Nanobody variants against a bacterial YqgF/RNase H-like domain-containing protein

A helix, a loop and a short strand make a chemically mixed site on the target, a bacterial YqgF/RNase H-like domain-containing protein. Alanines and a phenylalanine lie among arginines and glutamates, so a binder has to cover nonpolar surface without leaving buried polar groups unpaired.

The target sequence, possibly one domain of the protein: MSDNPKKWILAIDPGSDKVGFAVVNYDLSHGEMGIVYLAELHRMFKRLCEVPVETAPQAVVIGNGTAAAIVCRLYNALELELPVRFAEEKNTTYKARARYFADNPPTGFWRLVPIGLQLPARPVDDYAAWLIGEKYLVENKLVEPAQ

The starting nanobody (VHH): EVQLVESGGGLVQPGGSLRLSCAASGRSISTAQLAWYRQAPGKGRELVAGITSDGSTHYADSVKGRFTISRDNAKNTLYLQMNSLRPEDTAVYYCAAVWSVEDEGGLYDEKFYAYWGQGTLVTVSS

This is the structural model for those sequences.
């Protein structure tokens, strides 16, 4: 058997309607990211967390917003065993916009319009989840440089 | 499905004692973080005491030395022994539980608790 899988956490931008999630590696890169409705959240948790221990995330990290309790209760109802941690999510919306546009730069005419006057083509809750995961890893001194 | 049911509340004179119980069903509490919260009339809900799965405890300053939180994993039950009761201890007392949370700072933040009982009333009055 080859090398151990990369360590990662499952980061969550909680919401009462839409929930962002991101696979966040310990080098701060991301894997899969997405947005799910709350009603489908259980499928996402099972798919990413009910996996062999060697491939499972080290933790589920939930942003500490007002909807964190709803997400935590849903996770607990699934009786999953991975540890749940909480992280600060202040100002993630504006930072998530900036990261969205870094990955999806405006094209054509829109290159001439200031970013502050543009809207992302879609919600960016997945980018917000990525930022939450990064904050958790940095604040807990868990970052491991890529090799 | 997890359920928590509190019992043991009632009317007691100042200086008296009560023992609250919280019977859990649906999941073993052996790996849970557990807590007692209370809500006095017209006030917000506040932590009284918390206990981790390994038995570490935390108490609100207002109850230290008078209240003792404990758990009996074999009976799947959480307890709160309340001694030297005062009128300001009058409140509805709630049992709370969560599994998988490993942040010890979470013992005093109610958002960490996924399950709550319906409460038991404790009245301390002459």

Residues are numbered sequentially along each chain, not by an antibody scheme. All structures are modelled, and binding changes are judged by a computed score rather than by experiment. Each round mutates the incumbent, the best design so far, and is compared with it.

Round 1. The binder takes asparagine in place of Arg27 in CDR1. The arginine hydrogen-bonds to the backbone of target Asn76, rests against Glu79 and forms a salt bridge with Glu81. The variant ranks far lower and is dropped. It has no reliable modelled pose, but a short, neutral amide probably lacks the reach and charge that suit this acidic loop.

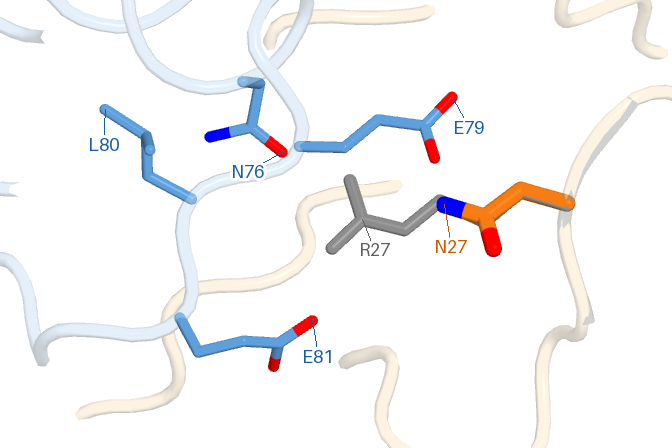
Asparagine (orange) in place of Arg27 (gray), overlaid on the earlier pose, with target Asn76, Glu79, Leu80 and Glu81 in blue. The close-ups each come from a single predicted structure, whose polar contacts are dashed; only those that persist from model to model count as bonds in the text.

Round 2. In CDR3, phenylalanine goes in place of Tyr115, which hydrogen-bonds to the backbone of target Asn76. The mutation is predicted to be beneficial and is carried forward. Phe115 lies against Asn76 without that bond, suggesting that the tyrosine hydroxyl does not repay the cost of shedding its water.

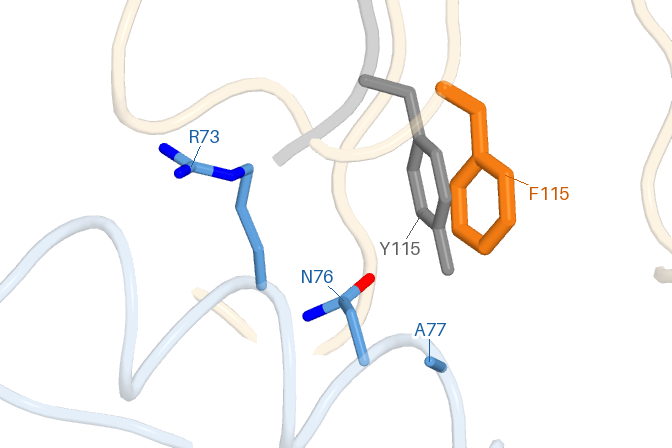
Phenylalanine in place of Tyr115, with target Arg73, Asn76 and Ala77.

Round 3. CDR3 receives asparagine in place of Ser100 and leucine in place of Tyr108. Ser100 hydrogen-bonds to the backbone of target Leu80 and pairs backbone to backbone with Val84, while Tyr108 has no lasting target contact. The variant ranks higher and becomes the incumbent. Asn100 keeps both bonds, adds one to the backbone of Glu81 and bonds to Arg85 through its own backbone. Leu108 makes no steady contact, and binder Glu102 loses its contacts with target Pro83 and Val84. The richer hydrogen bonding at position 100 is the likelier cause, though neither mutation is tested alone.

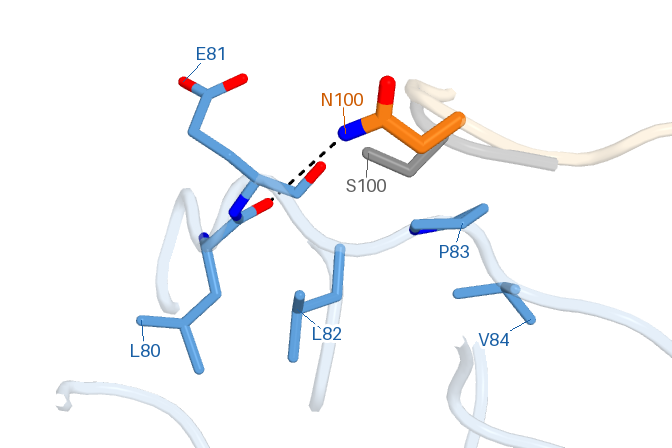
Asparagine in place of Ser100, with target Leu80 through Val84.

Round 4. The mutations are leucine in place of Glu102, which lies against target Arg85 in a salt bridge, and asparagine in place of Phe115, which touches target Asn76. This design is predicted to bind more weakly and is set aside. Leu102 contacts Pro83 and Arg85 and pairs with the Val84 backbone, but Asn115 has no stable partner. Nearby contacts rearrange, and binder Asn100 loses its bonds to Glu81 and Arg85. The new packing may not make up for the missing charge and ring.

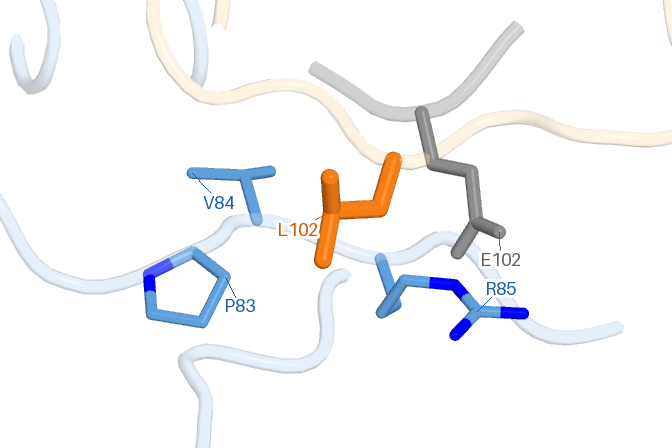
Leucine in place of Glu102, with target Pro83, Val84 and Arg85.

Round 5. Glycine goes in place of Phe112 and isoleucine in place of Phe115. The first ring covers target Ala68, Ala69, Cys72 and Phe86, and the second meets Asn76. By the score the variant is far inferior, so the incumbent stands. No dependable pose emerges. Glycine probably leaves the nonpolar patch bare and loosens CDR3, although the isoleucine may also contribute.

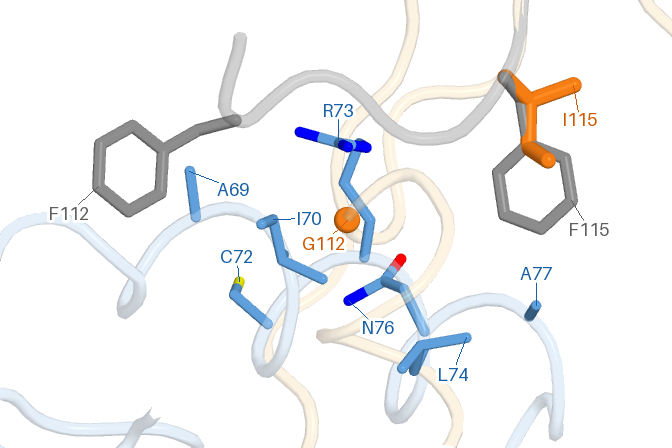
Glycine in place of Phe112 and isoleucine in place of Phe115, overlaid on the earlier pose, with target Ala69, Cys72, Arg73 and Asn76.

Round 6. This variant has glutamine in place of Glu102, the salt-bridge partner of target Arg85, and aspartate in place of Tyr113, which only grazes target Arg73. It ranks much lower and is not kept. Its placement on the target is uncertain. The lost charge pair could be responsible, as could a role for Tyr113 in shaping CDR3.

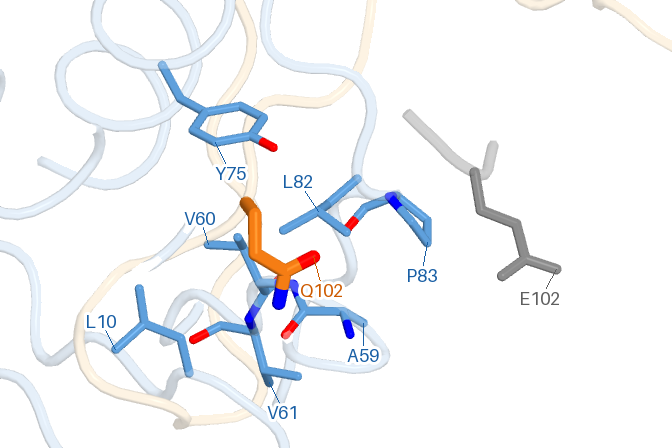
Glutamine in place of Glu102, overlaid on the earlier pose, with target residues including Tyr75, Leu82 and Pro83.

Round 7. Glycine in place of Asn100 accompanies tyrosine in place of Phe115. The asparagine bonds to target Leu80, Glu81, Val84 and Arg85, and the phenylalanine rests on Asn76. The pair is predicted to be strongly deleterious and is discarded. The model settles on no clear pose. Tyrosine is already the weaker option in round 2, and glycine probably adds a penalty by removing the amide.

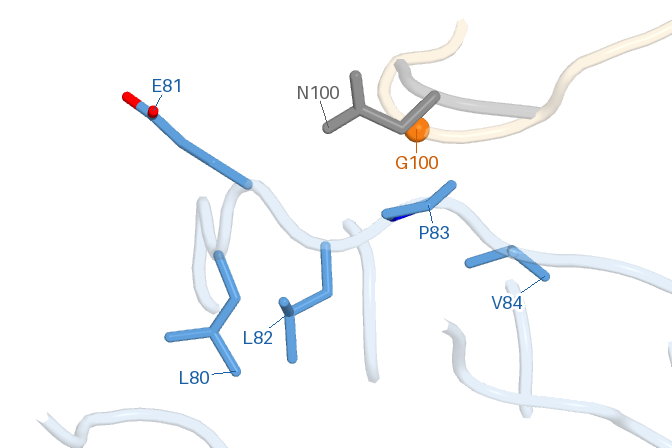
Glycine in place of Asn100, with target Leu80 through Val84.

Round 8. Glycine in place of Asn100, with its four target partners, now comes with tryptophan in place of Lys111, which touches target Ala69 and bonds through its backbone to Arg73. Predicted binding is far weaker, and the incumbent stays. Gly100 retains only the Val84 backbone pairing, while Trp111 keeps the Arg73 bond but leaves Ala69. Two large losses sharing Gly100 point toward the asparagine's importance, without isolating it.

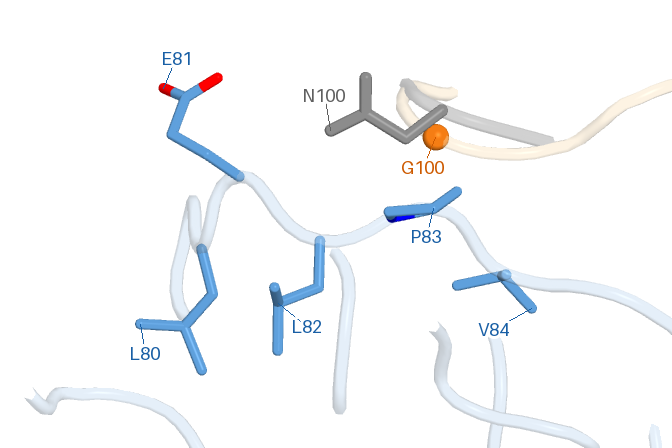
Glycine in place of Asn100, beside target Leu80, Glu81, Leu82, Pro83 and Val84.

Round 9. The single mutation is histidine in place of Arg27. In the incumbent, this arginine touches target Glu79, bonds to the Leu80 backbone and forms a salt bridge with Glu81. The variant ranks lower and is dropped. His27 contacts and hydrogen-bonds to Glu81 alone, and binder Asn100 loses its bond to Leu80. Shorter and mostly uncharged, histidine seems to replace only part of what arginine offers the loop.

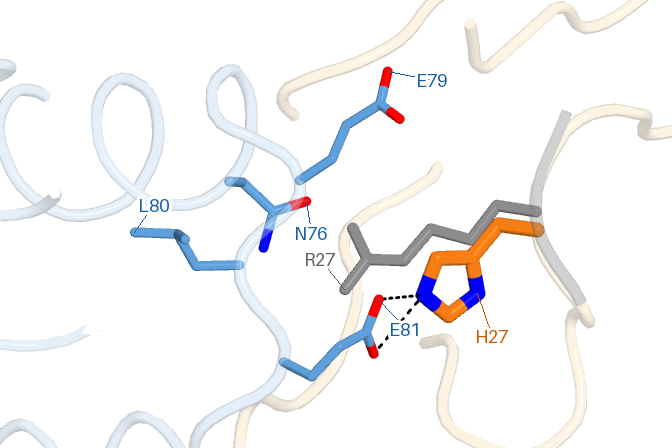
Histidine in place of Arg27, with target Asn76, Glu79, Leu80 and Glu81.

Round 10. The binder takes glycine in place of Asp54, a CDR2 residue with no persistent target contact, and phenylalanine in place of Trp99, whose backbone bonds to target Asn76. The result is superior by the score, and both mutations are carried forward. Phe99 keeps that bond, and Gly54 makes no steady contact. Binder Leu108 now reaches target Phe86, while binder Val98 loses touch with Asn76. A smaller ring may let CDR3 settle differently, but the contacts do not clearly explain the gain or assign it to either mutation.

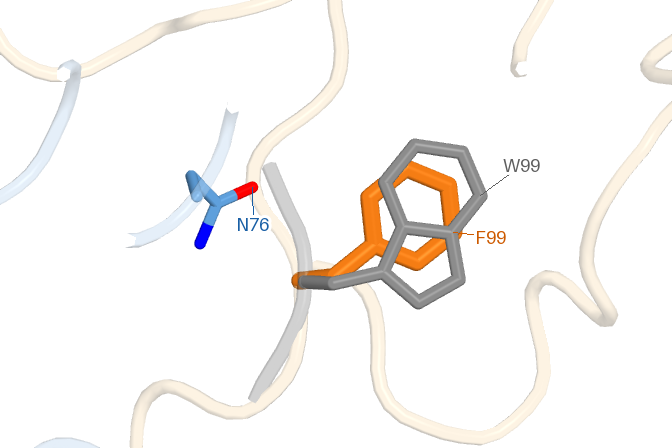
Phenylalanine in place of Trp99, with target Asn76.

Round 11. Serine goes in place of Phe99 and tyrosine in place of Lys111. The old residues bond through their backbones to target Asn76 and Arg73 respectively, and the lysine also touches Ala69. The variant is predicted to bind much more weakly and is set aside. Both bonds persist, and Tyr111 leans on Arg73 instead of Ala69. Binder Val2 loses target Glu79, and binder Asn100 loses its Glu81 bond. A ring at position 99 may brace the binder's loops, though the tyrosine could share the blame.

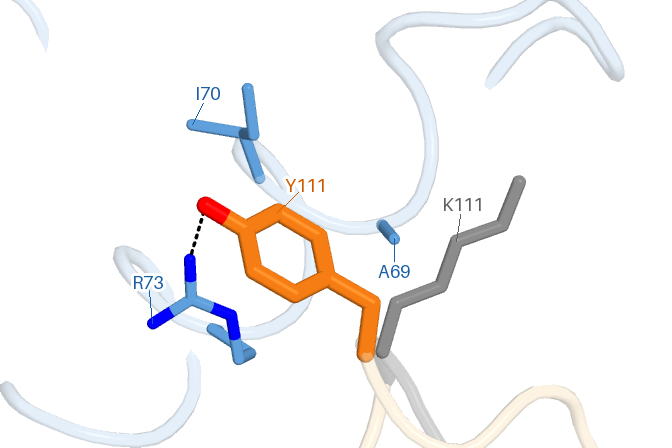
Tyrosine in place of Lys111, with target Ala69, Ile70 and Arg73.

Round 12. Isoleucine goes in place of Asn100, the hydrogen-bonding partner of target Leu80, Glu81, Val84 and Arg85. The mutation is predicted to be strongly deleterious and is not kept. Ile100 sits against Val84 and Phe86 with none of those bonds. Binder Phe99 and Val101 take over backbone pairing with Val84, while the Glu102 salt bridge and the contact of binder Arg27 with Glu79 disappear. Nonpolar bulk apparently cannot replace a polar side chain that aligns CDR3 with the strand.

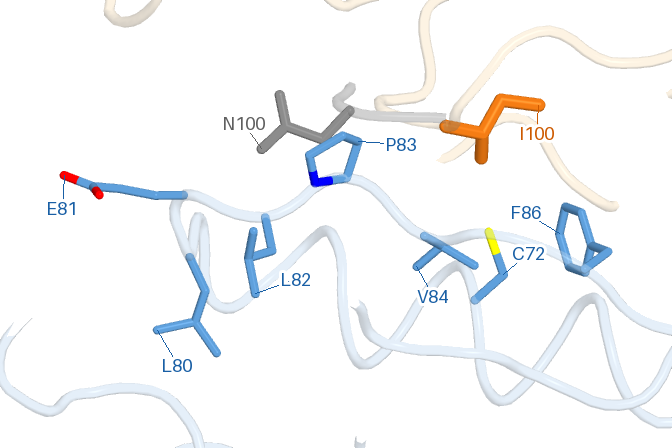
Isoleucine in place of Asn100, with target Cys72, Leu80 through Val84, and Phe86.

Round 13. The mutations are isoleucine in place of Phe99, whose backbone bonds to target Asn76, and threonine in place of Tyr113, which brushes target Arg73. The design ranks far below the incumbent, which remains. No trustworthy pose is available to explain this. Neither ring makes much target contact, so one or both may support a CDR3 shape that beta-branched residues disturb.

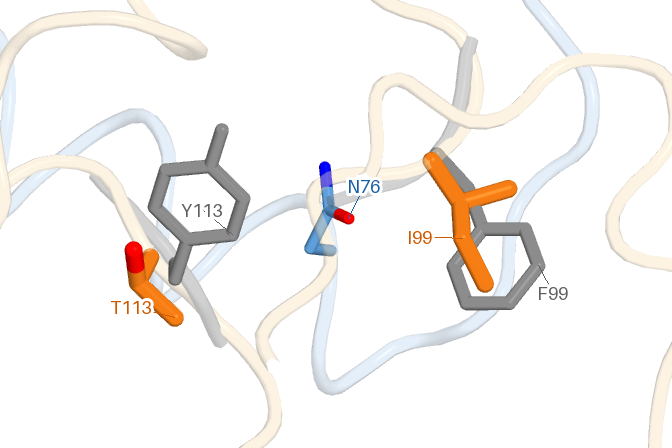
Isoleucine in place of Phe99 and threonine in place of Tyr113, with target Asn76.

Round 14. Isoleucine in place of Arg27 is combined with tryptophan in place of Ala114. The arginine now contacts target Glu79 and the Leu80 backbone, and the alanine sits against Arg73 and Asn76. Far inferior by the score, the variant is discarded. It cannot be placed with confidence. Isoleucine's side chain offers the loop no hydrogen bond, and tryptophan may crowd the helix, so either could account for the loss.

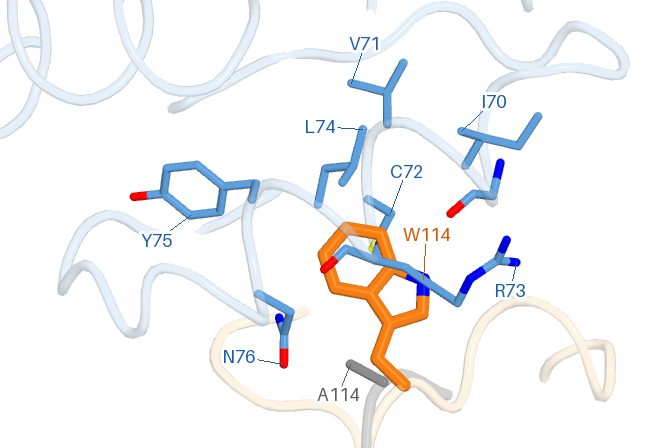
Tryptophan in place of Ala114, overlaid on the earlier pose, with target Ala69 through Asn76.

Round 15. The binder takes tyrosine in place of Arg27, which meets target Glu79 and Leu80, and valine in place of Phe112, which covers target Ala68, Ala69, Cys72 and Phe86. Much weaker binding is predicted, and the incumbent is retained. The pose is again unresolved. Tyrosine lacks the positive charge and valine is probably too small to span the patch, but their effects cannot be separated.

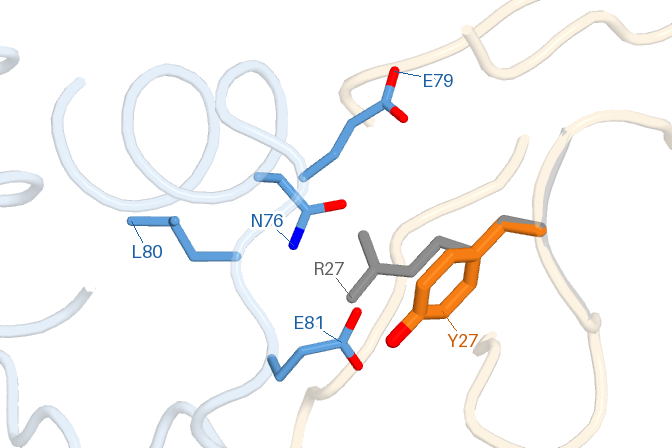
Tyrosine in place of Arg27, overlaid on the earlier pose, with target Asn76, Glu79, Leu80 and Glu81.

The best design overall comes from round 10. It differs from the start by Gly54, Phe99, Asn100, Leu108 and Phe115, ranks far higher, and has a confidently modelled interface.

Its sequence: EVQLVESGGGLVQPGGSLRLSCAASGRSISTAQLAWYRQAPGKGRELVAGITSGGSTHYADSVKGRFTISRDNAKNTLYLQMNSLRPEDTAVYYCAAVFNVEDEGGLLDEKFYAFWGQGTLVTVSS

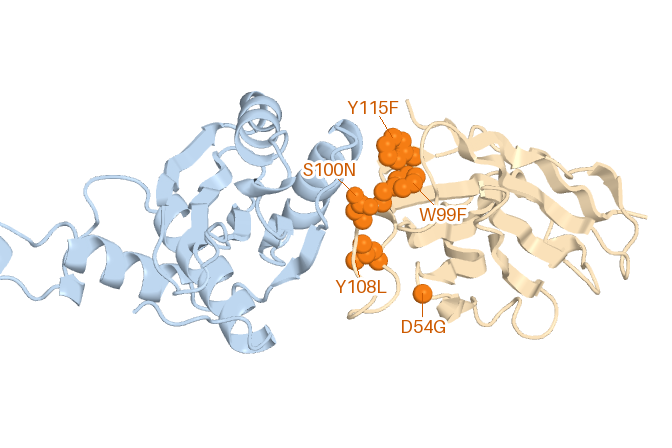
The whole final complex, with the target pale blue, the binder pale orange and side chains that differ from the start as orange spheres.

The predictions favor a binder that meets the target's loop and strand with polar groups and its helix with nonpolar ones. Single mutations give the firmest evidence. They support a long, cationic arginine at binder position 27 beside the acidic loop, a hydrogen-bonding asparagine at 100 for the backbone of target Leu80 and Glu81, and phenylalanine over tyrosine at 115 against target Asn76.

Paired mutations suggest, less firmly, a large aromatic at binder position 112 over the nonpolar patch, an acid at 102 facing target Arg85, and a small residue at 114 against the helix. They also favor keeping binder Phe99, Lys111 and Tyr113. The predictions argue against shortening or neutralizing Arg27, putting glycine or isoleucine at 100, and trading the rings at 99, 112, 113 or 115 for smaller nonaromatic side chains, even where a ring hardly meets the target.